**Target:** tail protein X, from Bacteria: MIIIASDNDRLDYLVYKHLKSLDNFSLVLELNPHLITKTHLDAGDKVYLPDIAPNIKQESKSKTLW

**Starting binder, an antibody Fv:** VH: QVQLQESGPGLVKPSETLSLTCTVSGGSILGITDFWGWIRQPPGKGLEWIGSIAYFGYTNYNPSLKSRVTISVDTSKNQFSLKMNSMTAADTAVYYCARRKYEVVEGGGPKAVSIFDYWGQGTLVTVSS VL: QSALTQPPSVSGAPGQRVAISCTGSSANIGLGSGVHWYQQLPRTAPKLLIYGNSYRPSGVPDRFSGSQSGTSASLVITGLQPEDEADYFCQSRDRSLGADVFGTGTKVTVL

Here is the predicted structure of the unmutated complex.
């Protein structure tokens, strides 16, 4: 999932708004090396978010195997 | 330059709770890409990661220690802390605080990796009756 | 928590080459999480030596080099010096555990 930032957006707020948790914040940092040095984002910045809940939770509940 | 310093008692009785504080100077604890970690090293042995905390309170714990560890942050004092319950002789170790930082690397495209780039000097905690 | 496996010790004469292996799994090194290396001199805190498999922080001599392949990594010291006598630890993130994992440690002895 790709989010387009507005000027002065905070990455931690966007992650919480869209993912409803900060549990995957480390993964978001890995997916967005271009944002690592920005405390506040610039308008038009692309933010790549994972589309799927953490593999451990989903594997243990929905499929039972990974 | 960021500096970290552990403080707390060097002696803990069996079954009691260890409480350590790390004071961060020369930089802010508020970095969104920084996680503040605790690592220990039993005498003559290797390093064991205990856990980390982000400035906004998100914690990540070593699964083998999770049931008895609490890490907290006090952003107003630029400090973070470790509590470890039910201490035993096996918990005797040098305890380090460290900064876990995301860093950009290149080598087929930009990527982010996390490293422990600043360490405190360590404090020996002995568990003895 | 699993540890990354390292040989307990390696040794070499001054000027020689030594290599330290670090073996992990598909959940850590094998996912491309990056392998980091720390040097620990006696009675001191660990110091970052190599990060992201092969990058040297400022001030680390170029006789230290790192690489990663598959589920393993390697630290190589060429032109071994007496001051290189230390313990060396690899480290990676394990994504299945959500944990940082360190290697078992390798003592380098300079003969």
């Amino acid at each position: 999932m790709i989010i387009i930032a507005s000027d002065n957006d905070r990455l931690d707020y966007l992650v919480y708004k869209h993912l409803k948790s900060l549990d995957n914040f480390s993964l978001v940092l890995e997916l967005n090396p271009h944002l690592i040095t920005k405390t506040h984002l610039d308008a038009g910045d692309k933010v790549y978010l994972p589309d799927i809940a953490p593999n451990i939770k989903q594997e243990s509940k929905s499929k039972t195997l990974w | 330059q960021v500096q970290l310093q552990e403080s707390g008692p060097g002696l803990v009785k069996p079954s009691e709770t260890l409480s350590l504080t790390c004071t961060v100077s020369g930089g802010s604890i508020l970095g969104i890409t920084d996680f503040w970690g605790w690592i220990r090293q039993p005498p003559g042995k290797g390093l064991e990661w205990i856990g980390s905390i982000a400035y906004f309170g998100y914690t990540n714990y070593n699964p083998s220690l999770k049931s008895r560890v609490t890490i907290s942050v006090d952003t107003s004092k630029n400090q973070f802390s470790l509590k470890m319950n039910s201490m035993t002789a096996a918990d005797t170790a040098v305890y380090y605080c460290a900064r876990r930082k995301y860093e950009v690397v290149e080598g087929g495209g930009p990527k982010a990796v996390s490293i422990f780039d600043y360490w405190g000097q360590g404090t020996l905690v002995t568990v003895s009756s | 928590q699993s540890a990354l496996t390292q040989p307990p010790s390696v040794s070499g004469a001054p000027g020689q080459r030594v290599a330290i292996s670090c073996t992990g799994s598909s959940a850590n090194i094998g996912l491309g999480s990056g392998v980091h290396w720390y040097q620990q001199l006696p009675r001191t805190a660990p110091k970052l030596l190599i990060y992201g498999n092969s990058y040297r922080p400022s001030g680390v001599p170029d006789r230290f080099s790192g690489s990663q392949s598959g589920t393993s990594a390697s630290l190589v010291i060429t032109g071994l010096q007496p001051e290189d006598e230390a313990d060396y630890f690899c480290q990676s993130r394990d994504r299945s555990l959500g944990a940082d994992v360190f290697g078992t440690g390798t003592k380098v002895t300079v003969l």

Every structure and every outcome below is computed rather than measured, so experiments could tell a different story. Numbering runs sequentially along each chain; H: and L: mark the binder's heavy and light chains, and residues without a prefix belong to the target.

### Mutant 1: H:L30S

The starting design is the current lead. The first swap, L30S, falls in CDR-H1, the first heavy-chain binding loop. It trades a greasy side chain for a small polar one. H:Leu30 has no steady contact with the target.

The swap is computed to be unfavorable, so the starting design remains the current lead. The model no longer settles on a dependable placement for the mutant, which leaves no new contacts to read. Since H:Leu30 touches nothing on the target, the contacts don't explain the loss.

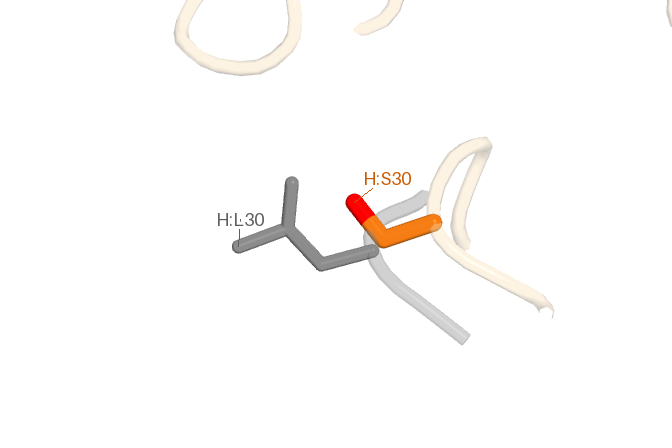
H:L30S with the old side chain in gray and the new one in orange; target residues are blue wherever they are drawn, but none lies close enough to appear here. In every panel, a dashed line is a polar contact in that particular model; only those that persist from model to model count as bonds in the text.

### Mutant 2: H:N60E, H:E103T and H:V105T

This mutant combines N60E in CDR-H2 with E103T and V105T in CDR-H3. None of the three old residues holds a steady contact with the target.

Together the swaps are computed to be strongly favorable, and the mutant becomes the current lead. H:Glu60 now hydrogen-bonds to Ser26, at the start of a target helix. H:Thr103 only grazes Ile36, and H:Thr105 still touches nothing. Elsewhere, H:Phe35 gains packing on Ser26, and H:Ala112 gains packing on Pro33 and Ile36. A longer, charged side chain at position 60 probably helps reach the polar Ser26, but the three swaps came together, so none can claim the credit alone.

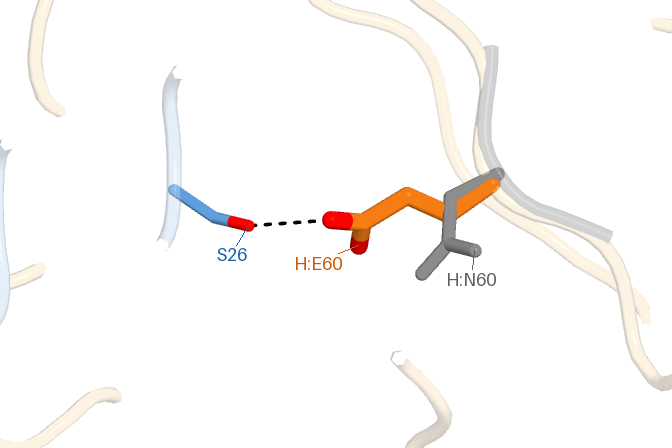
H:N60E, with the old binder laid onto the new pose and Ser26 of the target drawn.

### Mutant 3: H:A54V and H:F56V

Both swaps sit in CDR-H2. H:Ala54 has no steady contact, while H:Phe56 packs on Leu22 and Phe25, two greasy target residues.

The pair is computed to be neutral, and the current lead stays as it was. H:Val54 still makes no steady contact. H:Val56 has only light contact with Arg10, Asp12 and Leu22, as might be expected of a smaller side chain. The hydrogen bond from H:Tyr55 to Asp12 and the packing of L:Arg95 on Glu30 also disappear. With so much contact lost, a worse result would have been easy to imagine; the contacts don't account for the even outcome.

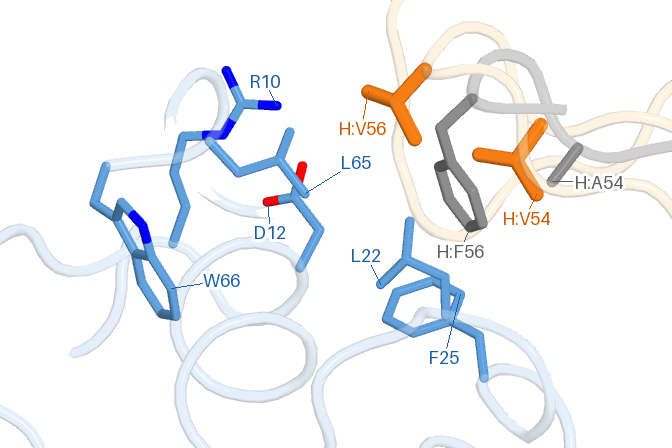
H:F56V and H:A54V, drawn with target residues Arg10, Asp12, Leu22, Phe25, Leu65 and Trp66.

### Mutant 4: H:G107D and L:L31G

One swap is made in each chain: G107D in CDR-H3 and L31G in CDR-L1. Neither H:Gly107 nor L:Leu31 steadily touches the target.

This mutant is computed to be favorable and takes over as the current lead. Yet neither H:Asp107 nor L:Gly31 makes a steady contact either. The gain therefore has no visible source at the interface, and the two swaps cannot be told apart.

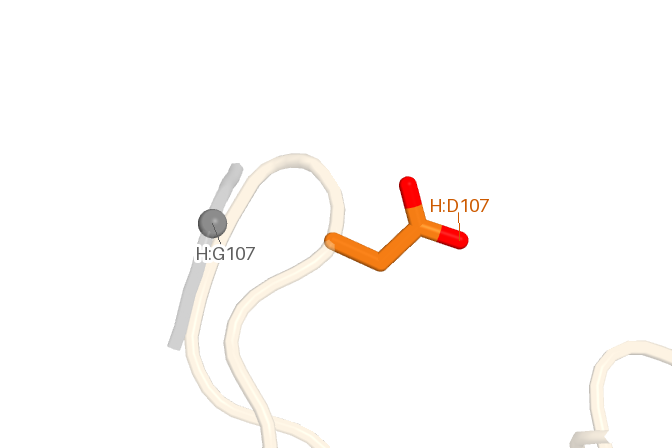
H:G107D, with no target residue close enough to be drawn.

### Mutant 5: H:F56I, H:E60S and H:Y61F

Three CDR-H2 swaps are made at once. In the current lead, H:Phe56 packs on Leu22, Phe25 and Leu65, H:Glu60 hydrogen-bonds to Ser26, and H:Tyr61 has no steady contact.

The combination is computed to be strongly unfavorable and is not carried forward. The model gives no trustworthy placement, so there are no new contacts to compare. A likely contributor is the loss of aromatic surface at 56 together with the shorter, uncharged side chain at 60, but this mutant cannot say which matters more.

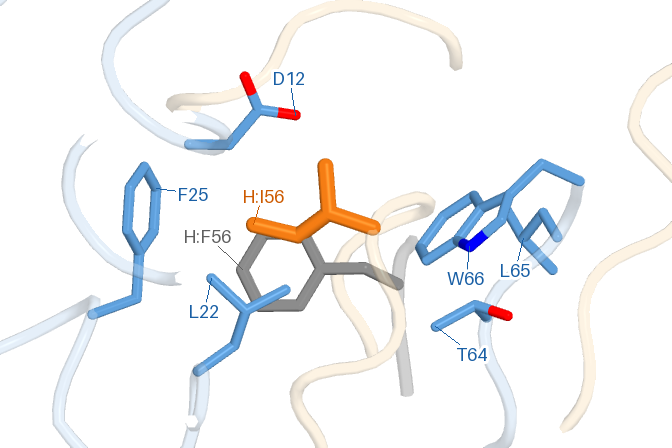
H:F56I, drawn with target residues Asp12, Leu22, Phe25, Thr64, Leu65 and Trp66.

### Mutant 6: H:Y58F

A single swap in CDR-H2 removes one hydroxyl group and keeps the aromatic ring. H:Tyr58 packs on Asp23, Asn24 and Phe25.

Computed alone, this swap is unfavorable, and the current lead holds. H:Phe58 keeps its packing on Asp23 but loses Asn24 and Phe25. The likely reason is polarity: Tyr offers a hydroxyl group beside the polar residues Asp23 and Asn24, and Phe does not.

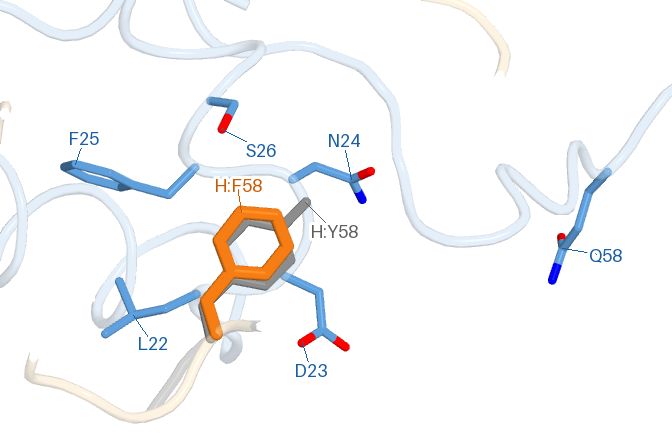
H:Y58F, drawn with target residues Leu22, Asp23, Asn24, Phe25, Ser26 and Gln58.

### Mutant 7: H:F35T, H:F56R and H:Y102T

Three aromatic residues, one from each heavy-chain binding loop, are replaced. H:Phe35 packs on Ser26 and Leu29. H:Phe56 packs on Leu22, Phe25 and Leu65. H:Tyr102 packs on Ser26, Leu29, Glu30 and Ile36, and also hydrogen-bonds to Glu30.

The result is computed to be strongly unfavorable, so the current lead is kept. No reliable pose emerges, and the new side chains' contacts are unknown. Small or charged side chains probably make poor substitutes for aromatic ones against Leu22, Phe25, Leu29 and Ile36. How the damage divides among the three remains open.

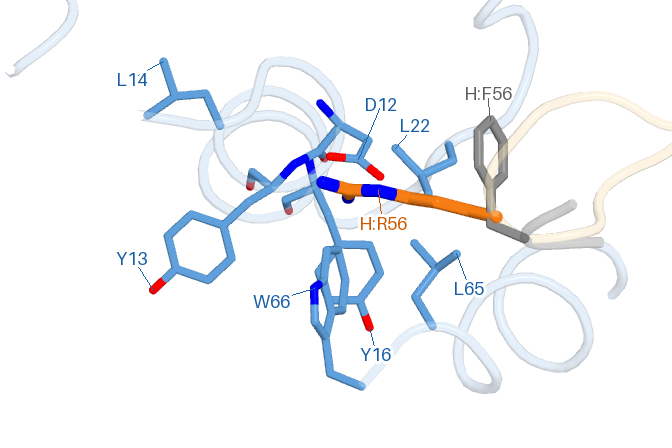
H:F56R, with the mutant laid onto the earlier design's pose and target residues Asp12, Tyr13, Leu14, Tyr16, Leu22, Leu65 and Trp66 drawn.

### Mutant 8: H:F35L, H:F56I and H:Y58F

These swaps are gentler, each putting in another greasy side chain. The old contacts are those already met: H:Phe35 on Ser26 and Leu29, H:Phe56 on Leu22, Phe25 and Leu65, and H:Tyr58 on Asp23, Asn24 and Phe25.

The trio is computed to be unfavorable, and the current lead is unchanged. The whole pose shifts. H:Leu35 makes only faint contact with Ser26 and Leu29; H:Ile56 packs on Asp12, Leu22 and Phe25; H:Phe58 packs on Leu22, Asp23, Phe25 and Ser26. H:Thr33 gains packing on Leu29 and a hydrogen bond to the backbone of Ile36, and H:Tyr102 trades its hydrogen bond with Glu30 for one with Ser26. H:Tyr55 loses both its hydrogen bond to Asp12 and its packing on Leu65. Staying greasy may not be enough where aromatic size and a hydroxyl group are given up, though the swaps are not separated.

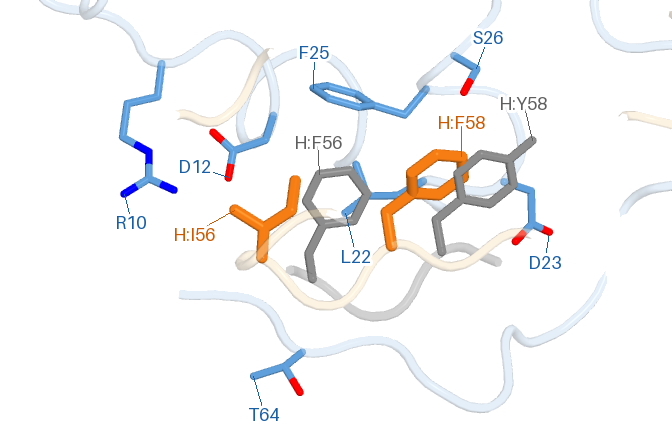
H:Y58F and H:F56I, drawn with target residues Arg10, Asp12, Leu22, Asp23, Phe25, Ser26 and Thr64.

### Mutant 9: L:R93E

This single swap in CDR-L3 reverses a charge. L:Arg93 forms a salt bridge with Glu30 and a hydrogen bond to Ser26.

It is computed to be strongly unfavorable, and the current lead stands. L:Glu93 places a negative charge near the negative Glu30, and the pose shifts. Packing is lost between H:Tyr58 and Asn24, H:Tyr102 and Ile36, and L:Arg95 and Glu30. Repulsion between like charges, replacing an attraction, is the likely cause.

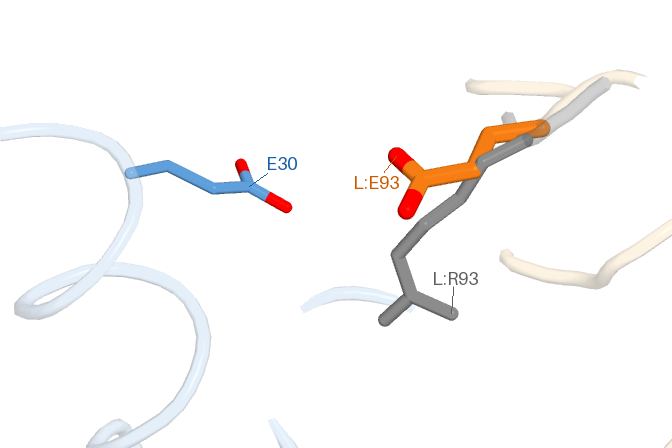
L:R93E, with the old binder laid onto the new pose and Glu30 of the target drawn.

### Mutant 10: L:S33L

Here a small polar residue in CDR-L1 becomes a larger greasy one. L:Ser33 has no steady contact with the target.

The swap is computed to be neutral, so the current lead carries on unmodified. L:Leu33 does pack on Glu30, but L:Arg95 loses its own packing there, while H:Thr75 gains packing on Leu65. A greasy side chain has little to offer a charged one, which may be why the added contact brings no computed benefit.

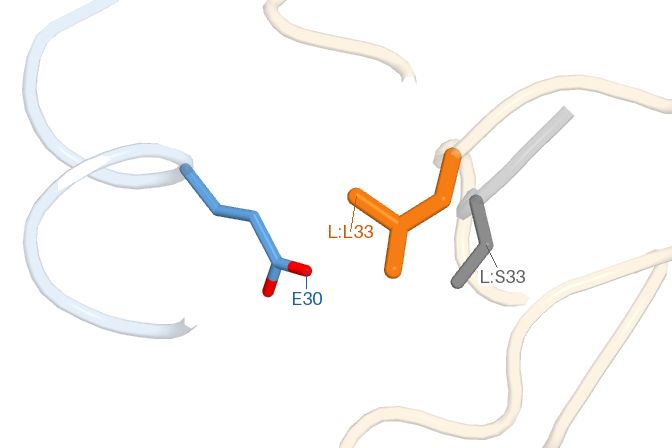
L:S33L, drawn with Glu30 of the target.

### Mutant 11: H:A112F

In CDR-H3, one of the smallest side chains is exchanged for a large aromatic one. H:Ala112 packs on Glu30, Pro33 and Ile36, all on one target helix.

This swap is computed to be strongly unfavorable, and the current lead remains in place. The model finds no dependable pose for it. H:Ala112 already sits against the helix, so the much bulkier Phe probably lacks room.

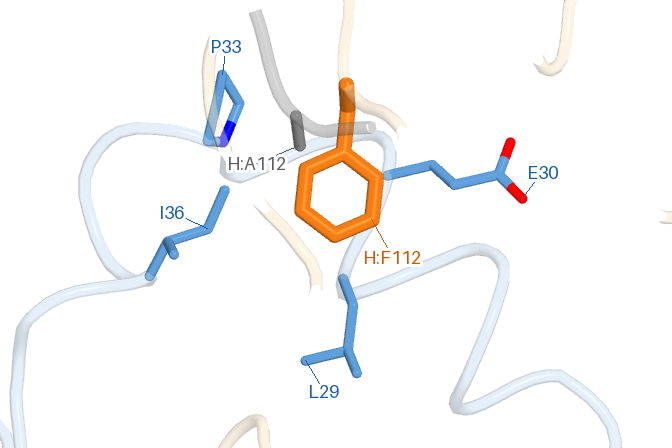
H:A112F, drawn with target residues Leu29, Glu30, Pro33 and Ile36.

### Mutant 12: H:Y55G and H:T103K

Y55G removes a whole side chain from CDR-H2, and T103K adds a long charged one to CDR-H3. H:Tyr55 hydrogen-bonds to Arg10 and Asp12 and packs on Leu65; H:Thr103 merely grazes Ile36.

The pair is computed to be strongly unfavorable and goes no further. H:Gly55 has no steady contact, and H:Lys103 still only brushes Ile36. The pose shifts: H:Phe35 loses Ser26 and Leu29, and H:Tyr58 loses Asn24. New contacts appear from H:Thr33 to the backbone of Ile36, H:Phe56 to Asp12, and H:Tyr58 to the backbone of Asp23. Gly has no side chain with which to replace Tyr's contacts, a plausible part of the loss, but T103K may contribute too.

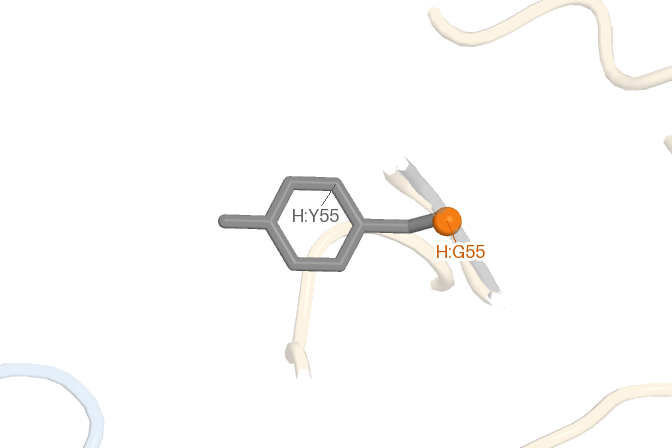
H:Y55G, with the old binder laid onto the new pose and no target residue close enough to be drawn.

### Mutant 13: L:G98L

A single swap gives a bare position in CDR-L3 a greasy side chain. L:Gly98 has no steady contact with the target.

The change is computed to be favorable, and this mutant becomes the current lead. L:Leu98 packs on Asn24 and Leu27, although H:Phe35 loses its packing on Leu29. The likely gain comes from new greasy contact with Leu27.

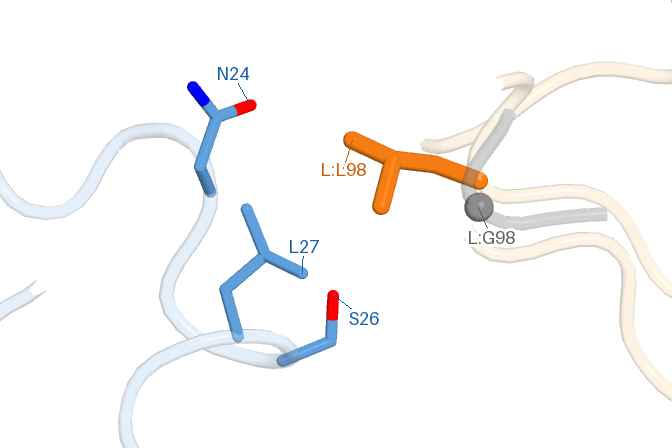
L:G98L, drawn with target residues Asn24, Ser26 and Leu27.

### Mutant 14: H:G57L and H:Y58W

Two neighbors in CDR-H2 both grow larger. H:Gly57 lightly touches Ser62, and H:Tyr58 packs on Asp23 and Asn24.

The double swap is computed to be strongly unfavorable, leaving the current lead untouched. H:Leu57 packs on Lys63 and Leu65, while H:Trp58 packs on Leu22, Phe25 and Ser26 and hydrogen-bonds to the backbone of Leu22. H:Thr33 gains a hydrogen bond to the backbone of Ile36, and H:Phe35 exchanges Ser26 for Phe25 and Leu29. The hydrogen bonds from H:Tyr55 to Asp12 and from H:Tyr102 to Glu30 are lost. The added bulk may displace these polar contacts, but which swap is responsible is unclear.

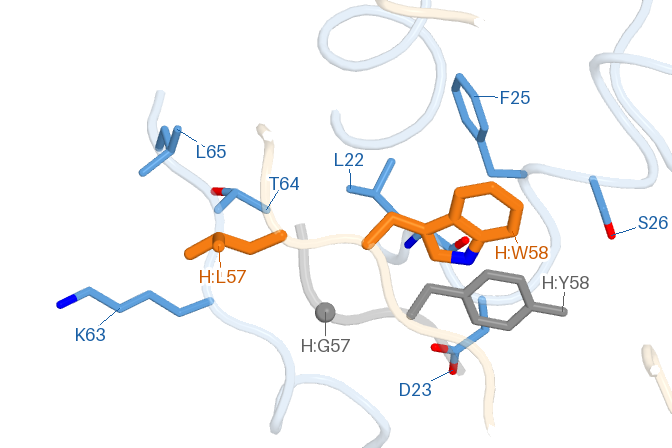
H:Y58W and H:G57L, drawn with target residues Leu22, Asp23, Phe25, Ser26, Lys63, Thr64 and Leu65.

### Mutant 15: H:E60N, H:T103E and H:P110L

E60N and T103E restore the starting residues at their positions, and P110L is new. H:Glu60 hydrogen-bonds to Ser26, H:Thr103 grazes Ile36, and H:Pro110 packs on Pro33.

The mutant is computed to be strongly unfavorable, and the current lead survives. With no reliable pose, the new contacts cannot be read. Losing the charged side chain at 60 may contribute, but the three effects are not separated.

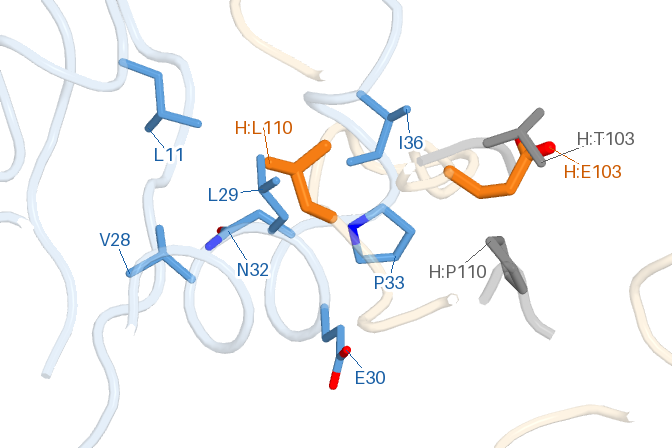
H:P110L and H:T103E, with the mutant laid onto the earlier design's pose and target residues Leu11, Val28, Leu29, Glu30, Asn32, Pro33 and Ile36 drawn.

### Mutant 16: H:L30S and L:D100T

L30S returns, now joined by D100T in CDR-L3. Neither H:Leu30 nor L:Asp100 steadily touches the target.

The pair is computed to be neutral, and the current lead is retained. Neither new residue makes a steady contact, though L:Arg93 gains packing on Glu30. L30S was computed to be unfavorable in the starting design; whether the changed background or D100T offsets it here is unknown.

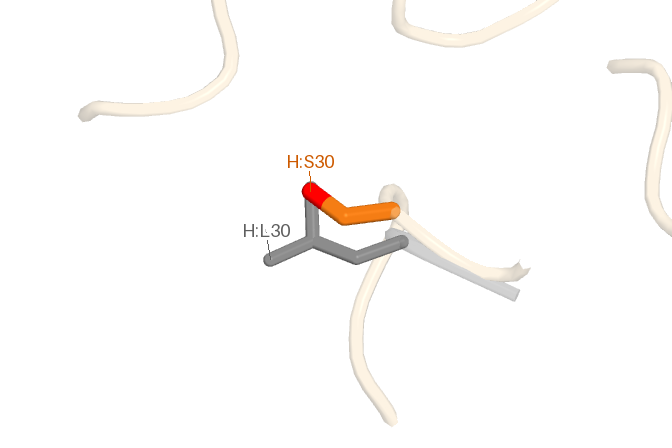
H:L30S, with no target residue close enough to be drawn.

### The final design

The overall best is the mutant that added L:G98L. Relative to the start it carries H:N60E, H:E103T, H:V105T, H:G107D, L:L31G and L:G98L, and it is computed to be strongly favorable by comparison.

Final binder: VH: QVQLQESGPGLVKPSETLSLTCTVSGGSILGITDFWGWIRQPPGKGLEWIGSIAYFGYTEYNPSLKSRVTISVDTSKNQFSLKMNSMTAADTAVYYCARRKYTVTEDGGPKAVSIFDYWGQGTLVTVSS VL: QSALTQPPSVSGAPGQRVAISCTGSSANIGGGSGVHWYQQLPRTAPKLLIYGNSYRPSGVPDRFSGSQSGTSASLVITGLQPEDEADYFCQSRDRSLLADVFGTGTKVTVL

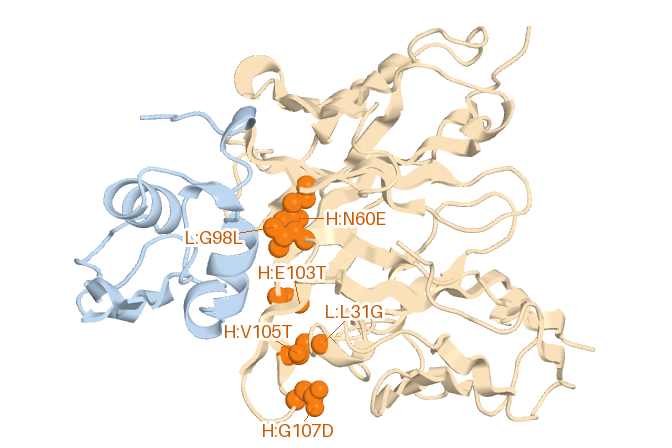
The whole final complex, with the target in pale blue, the binder in pale orange, and the side chains that differ from the start as orange spheres.

### What this target wants from a binder

The predictions favor positive charge facing Glu30. L:Arg93 and L:Arg95 both form salt bridges with it in the final model, and reversing the charge at L:93 alone is strongly unfavorable. Avoid negative charge there.

Three other lessons rest on single swaps. H:58 favors Tyr beside Asp23 and Asn24: Phe is worse alone, and Trp fares badly alongside a second swap. H:112 favors a small residue against Pro33 and Ile36, with Phe strongly unfavorable. L:98 favors greasy Leu, which reaches Leu27.

Other lessons are less certain because swaps came together. Aromatic residues at H:35, H:56 and H:102 cover Leu22, Phe25, Ser26, Leu29 and Ile36, and mutants replacing several of them do worse. Still, H:56 tolerated Val in one neutral pair. H:Tyr55, bonded to Arg10 and Asp12, and H:Glu60, bonded to Ser26, look worth keeping, as does H:Pro110 against Pro33, but none was tested alone.

Finally, contacts are only a partial guide. H:G107D with L:L31G is favorable without touching the target, while H:G57L with H:Y58W gains packing and is still strongly unfavorable.